A minibinder for the metal-sensing regulator CmtR

A leucine flanked by an aspartate and a histidine sits where a loop enters a helix in the target, the Cd(II)/Pb(II)-sensing transcriptional regulator CmtR from Timonella senegalensis. Nearby strands offer valines, an isoleucine, a glutamate and an arginine. All structures here, and all verdicts on whether a change helped, hurt or preserved binding, were computed rather than measured.

Target sequence: MLTIASRLDVMNRLGRAMADPTRSRILITLLDGPNYPAVLSRELGLTRSNVSNHLTCLRDCGIVVAEPEGRQTRYVISDLHLSAALTALLDVTLAVDAQAPCIDSSCSVPGCCQKGVDA

Starting binder, 91 residues: GKTVADVFKEAAEPFIKAFEDIYGKDKPKVKAVVAALRELVDAFKKNGKFDEELFKKLGAELKKVEPKAESYRWQLKAEARRRIEAFLKNN

The starting design could not be placed on the target with confidence. Each variant was made from the best design so far, the incumbent, and compared with it.

The first variant changed P to K at position 14, in binder helix 1, and S to D at position 71, in helix 4. Predicted binding was far stronger, and it became the incumbent. A defined pose emerged, with K14 forming a salt bridge to target D79 and D71 resting against target G33 and P34. Removing a proline may also have steadied helix 1, but the effects of the two changes could not be separated.

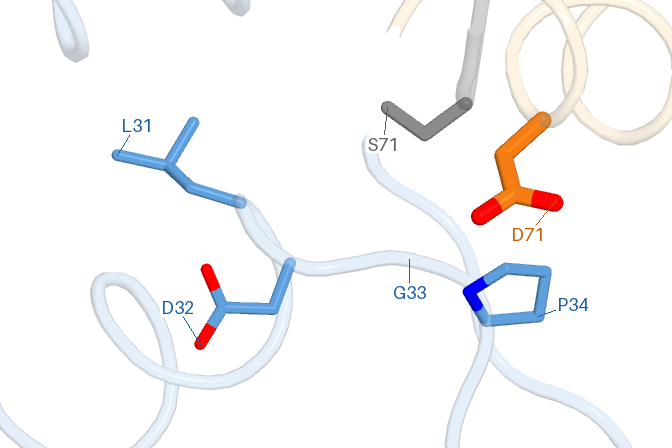
S to D at position 71 near target L31 to P34, with the old side chain in gray, the new one in orange and target residues in blue. In every panel, a dashed line is a polar contact in that particular model; the description keeps to bonds found in a majority of the models.

Q to M at position 75 and K to R at position 77, both in helix 4, ranked better and were carried forward. Q75 had touched target V76 and I77 and hydrogen-bonded to S83 and the L80 backbone. M75 gave up those bonds and lay along target I77 through L80, a stretch that plausibly suits a flexible, nonpolar side chain. Like the lysine before it, R77 formed a salt bridge with target E67 while sitting near the positive target R74.

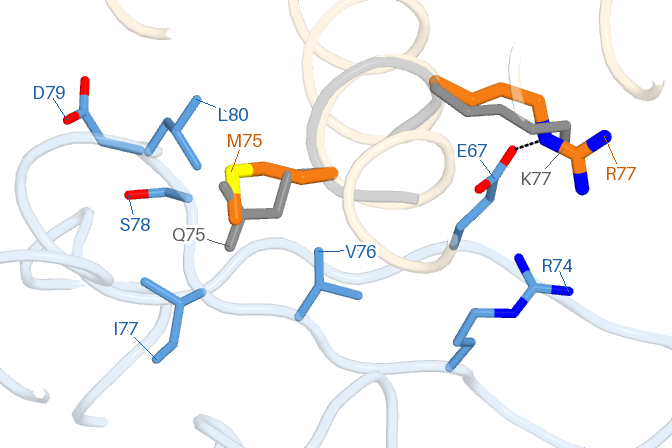
Q to M at position 75 and K to R at position 77, with target E67, R74 and V76 to L80.

With A to I at position 18 and Y to H at position 72, predicted binding was far weaker, and the incumbent stayed. A18 had sat against target L80 and H81, and Y72 against L80, but the variant had no reliable pose. A branched isoleucine may have fitted poorly, or the smaller, more polar histidine may have covered the leucine less well.

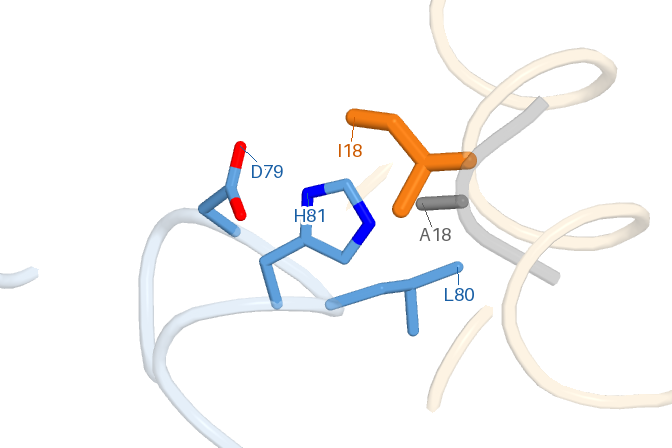
A to I at position 18, beside target D79, L80 and H81.

Changing D to S at position 71 and R to K at position 77 ranked worse, so both reversions were dropped. S71 only grazed target G33 and P34, whereas the aspartate had rested on P34. K77 kept the salt bridge to target E67, but binder M75 lost touch with target S78 and D79. The modelled interface seemed to loosen beyond the changed positions.

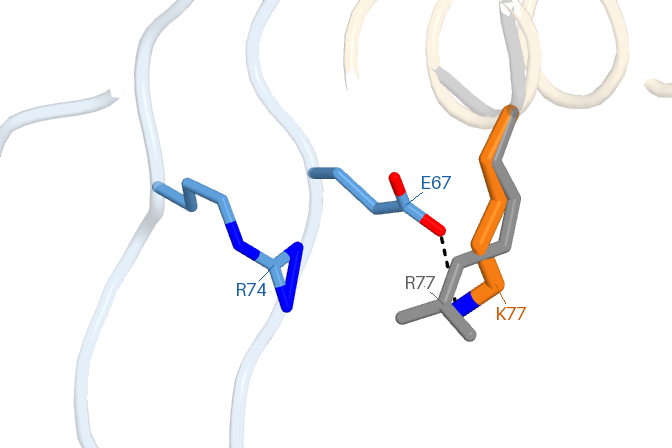
R to K at position 77, with target E67 and R74.

The next variant combined D to L at position 21, Y to D at position 72 and A to K at position 78. It was expected to reduce affinity sharply and was discarded. No dependable pose remained. Leucine could not reproduce the hydrogen bond from D21 to target H81. The other changes put charges where Y72 had met target L80 and A78 had met target V65, both nonpolar partners. Any of these could have been responsible.

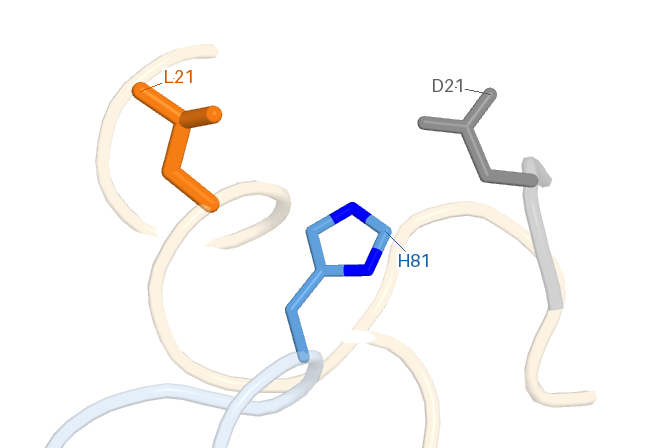
D to L at position 21 near target H81, with the variant laid onto the incumbent's pose.

D to V at position 71 with R to L at position 77 was predicted to destabilize the complex greatly, and neither was kept. V71 met target D32 and G33 instead of P34. L77 had no charge to offer target E67 and hardly reached it. Elsewhere, binder R81 left E67 and came near the like charge of target R74, and binder D21 lost its hydrogen bond to target H81. The missing salt bridge was a plausible cause, though position 71 may have contributed.

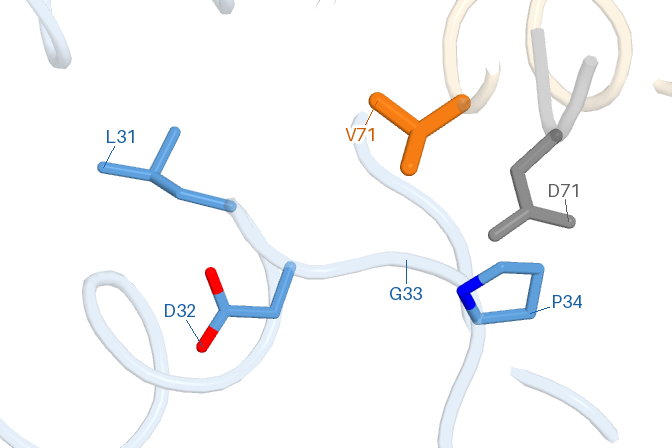
D to V at position 71, beside target L31 to P34.

A variant with A to E at position 18, W to F at position 74 and E to N at position 79 was expected to enhance affinity, and it took over as incumbent. E18 kept the alanine's contacts with target L80 and H81 and added a hydrogen bond to the L80 backbone, despite approaching the negative target D79. F74 met target P34 and R74, as tryptophan had. Binder E79 had only brushed target V65 and S78, whereas N79 settled against V65 and hydrogen-bonded to the S78 backbone. The new backbone bonds may explain the gain, but no change was tested alone.

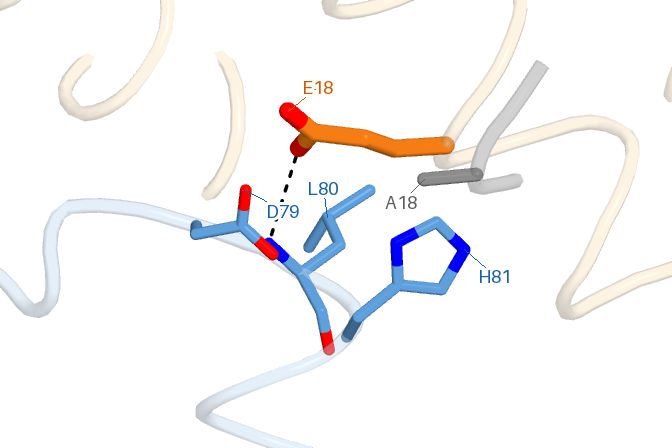
A to E at position 18, with target D79, L80 and H81.

Changing N to D at position 47, R to Y at position 73 and R to K at position 82 left predicted binding about the same, and the incumbent was retained. Positions 47 and 73 made no lasting target contact before or after. K82 lay against target L2 as the arginine had, presumably because both have long aliphatic stems. Binder R81 lost contact with target P68 at no evident cost.

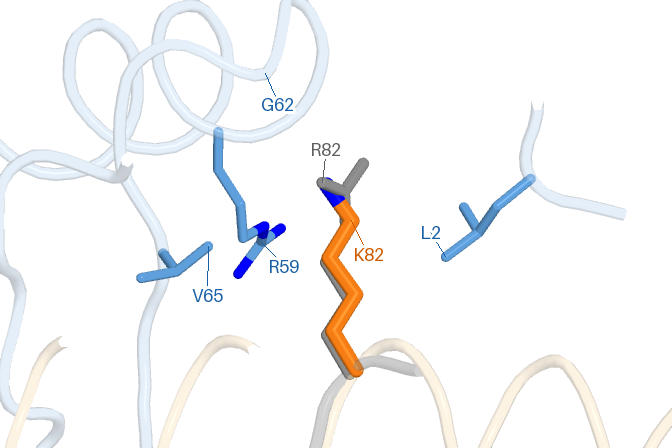
R to K at position 82, with target L2, R59, G62 and V65.

F to M at position 15 together with F to D at position 74 ranked far worse and was set aside. The variant could not be positioned reliably. F15 had been part of the aromatic cover over target L80, and F74 had lain against target P34 and R74. Aspartate might have paired with that arginine, but it lacks the flat face that rings present to proline and arginine side chains. The loss of either ring could have mattered.

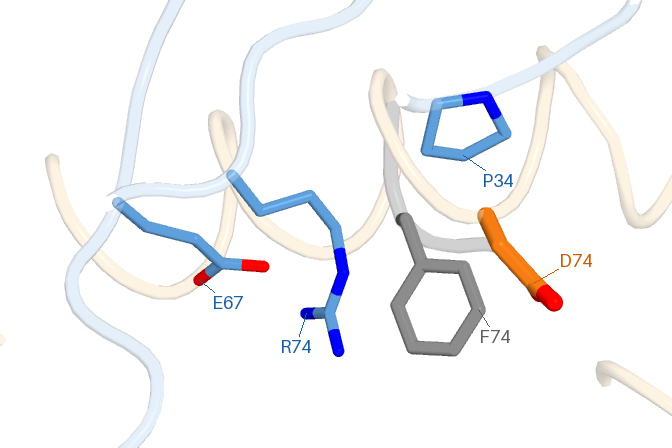
F to D at position 74 near target P34, E67 and R74, with the variant laid onto the incumbent's pose.

Predicted binding was weaker with D to S at position 71, M to Q at position 75 and R to K at position 77, so the incumbent stood. S71 still met target P34. Q75 hydrogen-bonded to the target S78 backbone but lost the methionine's contacts with I77, D79 and L80. K77 touched target E67 without a salt bridge, and binder R81 lost its own bridge to that glutamate. One new hydrogen bond apparently did not repay the lost packing and charge pairing.

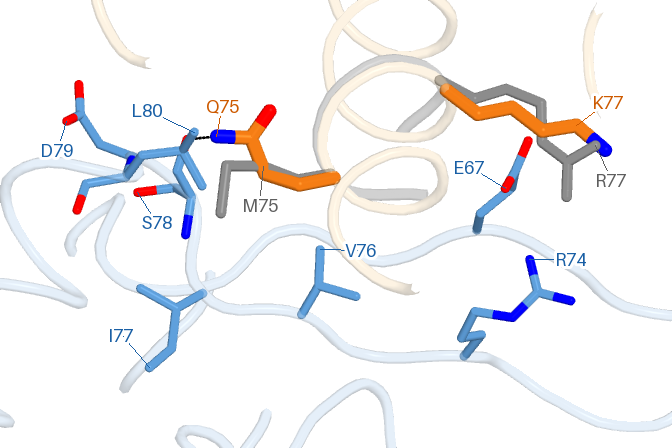
M to Q at position 75 and R to K at position 77, with target E67, R74 and V76 to L80.

K to L at position 68 and N to F at position 79, both in helix 4, were expected to reduce affinity greatly and were not adopted. The pose became uncertain. K68 had hydrogen-bonded to the backbone of target L31, and N79 to that of target S78. Neither nonpolar replacement could make such a bond, and phenylalanine may also have been too bulky beside target V65.

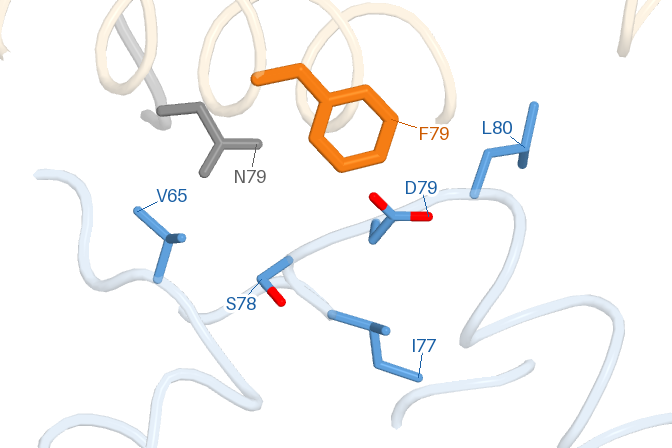
N to F at position 79, with target V65 and I77 to L80.

Another variant changed K to Q at position 14, F to L at position 19 and N to D at position 79. It ranked far worse and was rejected, with no trustworthy pose to inspect. Glutamine removed the charge that had paired with target D79, and leucine replaced a ring that had lain on target L80. Aspartate matched the size of N79 but lacked its amide hydrogens, likely partners for the target S78 backbone.

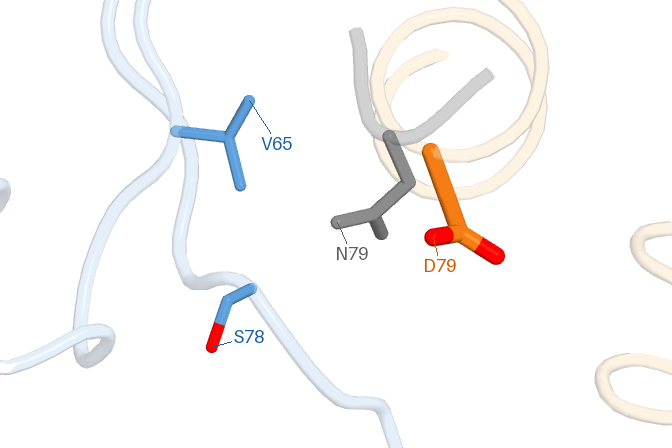
N to D at position 79, beside target V65 and S78.

When E to H at position 18 accompanied N to D at position 79, predicted binding was far weaker, and the incumbent remained. H18 relieved the like-charge pairing and hydrogen-bonded to target D79, but lost the bond to the target L80 backbone. The binder's new aspartate made no persistent contact, abandoning target V65 and S78. Removing an apparent repulsion thus did not rescue a variant missing both backbone bonds.

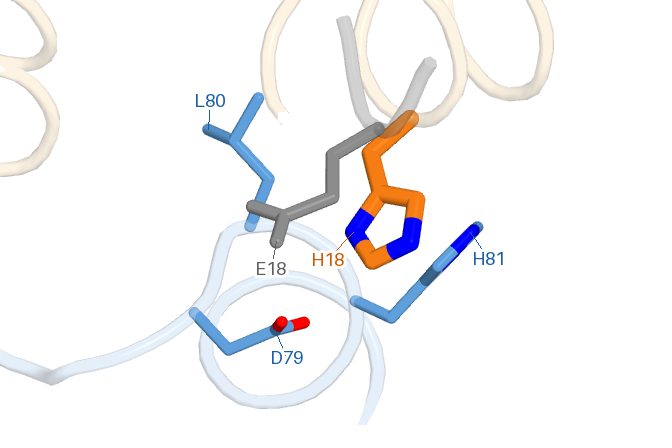
E to H at position 18, with target D79, L80 and H81.

Pairing K to L at position 68 with F to M at position 74 was predicted to destabilize the complex severely, and the pair was dropped. No convincing pose was found. The hydrogen bond to target L31 was again forfeited, while a flexible chain replaced the ring against target P34 and R74. Since L68 had already appeared in a much poorer variant, this said little about methionine itself.

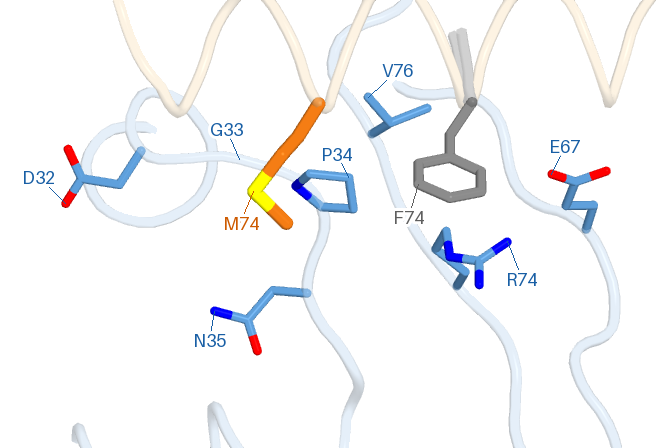
F to M at position 74 near target D32 to N35, E67, R74 and V76, with the variant laid onto the incumbent's pose.

E to F at position 18 and R to M at position 77 ranked far worse and went no further. This variant also lacked a credible pose. Phenylalanine could not hydrogen-bond to the target L80 backbone and may have crowded that spot. Methionine, like leucine earlier, removed the positive charge facing target E67.

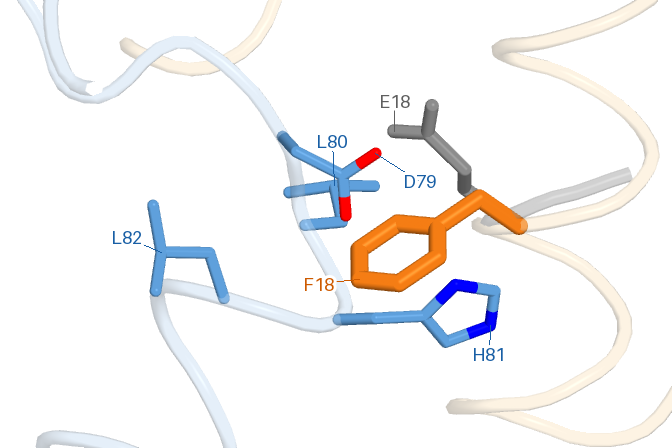
E to F at position 18 near target D79 to L82, with the variant laid onto the incumbent's pose.

Reverting E to A at position 18 and M to Q at position 75 was expected to reduce affinity steeply, so the incumbent held. A18 still touched target L80 and H81 but made no backbone bond. Q75 hydrogen-bonded to target S83 and the I77 and L80 backbones, while leaving S78 and D79. Binder I22 and K68 gained contacts, but the salt bridge from K14 to target D79, the bond from D21 to target H81 and the contact of N79 with target V65 disappeared. The new bonds seemed to come at the expense of the wider interface.

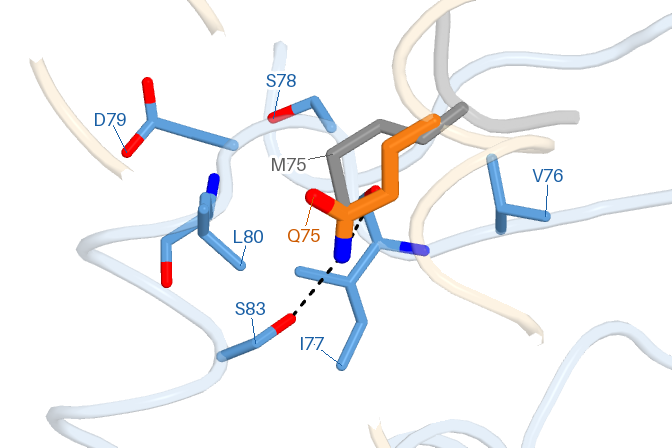
M to Q at position 75, with target V76 to L80 and S83.

The best design overall carried K14, E18, D71, F74, M75, R77 and N79 in place of the starting residues. It ranked far better than the start, and its predicted interface was confident.

Final binder: GKTVADVFKEAAEKFIKEFEDIYGKDKPKVKAVVAALRELVDAFKKNGKFDEELFKKLGAELKKVEPKAEDYRFMLRANARRRIEAFLKNN

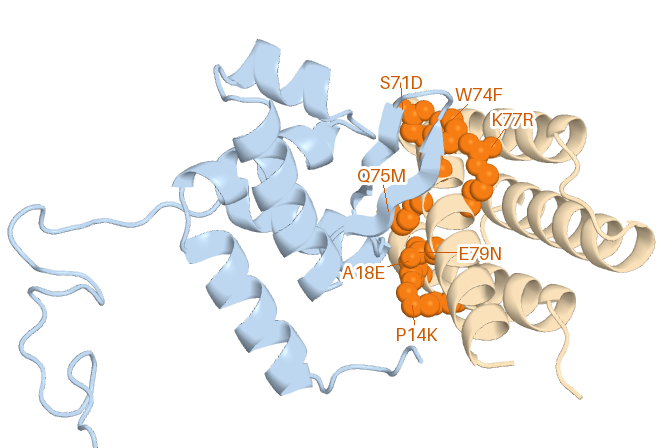
The whole final complex, with the target in pale blue, the binder in pale orange and side chains that differ from the start as orange spheres.

The predictions favored a binder that surrounds target L80 from helices 1 and 4, using aromatic side chains at positions 15, 19 and 72 and a methionine at 75 stretched along target V76 to L80. They favored positive charges opposite the target's acids, with K14 at D79 and R77 and R81 at E67. Hydrogen bonds bordered this core, from binder E18, K68 and N79 to the backbones of target L80, L31 and S78, and from binder D21 to target H81. A ring at 74 and aspartate at 71 met target P34, and a small A78 fitted against target V65. Positions 47, 73 and 82 tolerated the changes tried.

Because changes always came in groups, these preferences remained inferences. The predictions argued against nonpolar residues at 21, 68 or 77, replacing the aromatic residues around target L80, isoleucine or phenylalanine at 18, and an acidic or bulky residue at 79.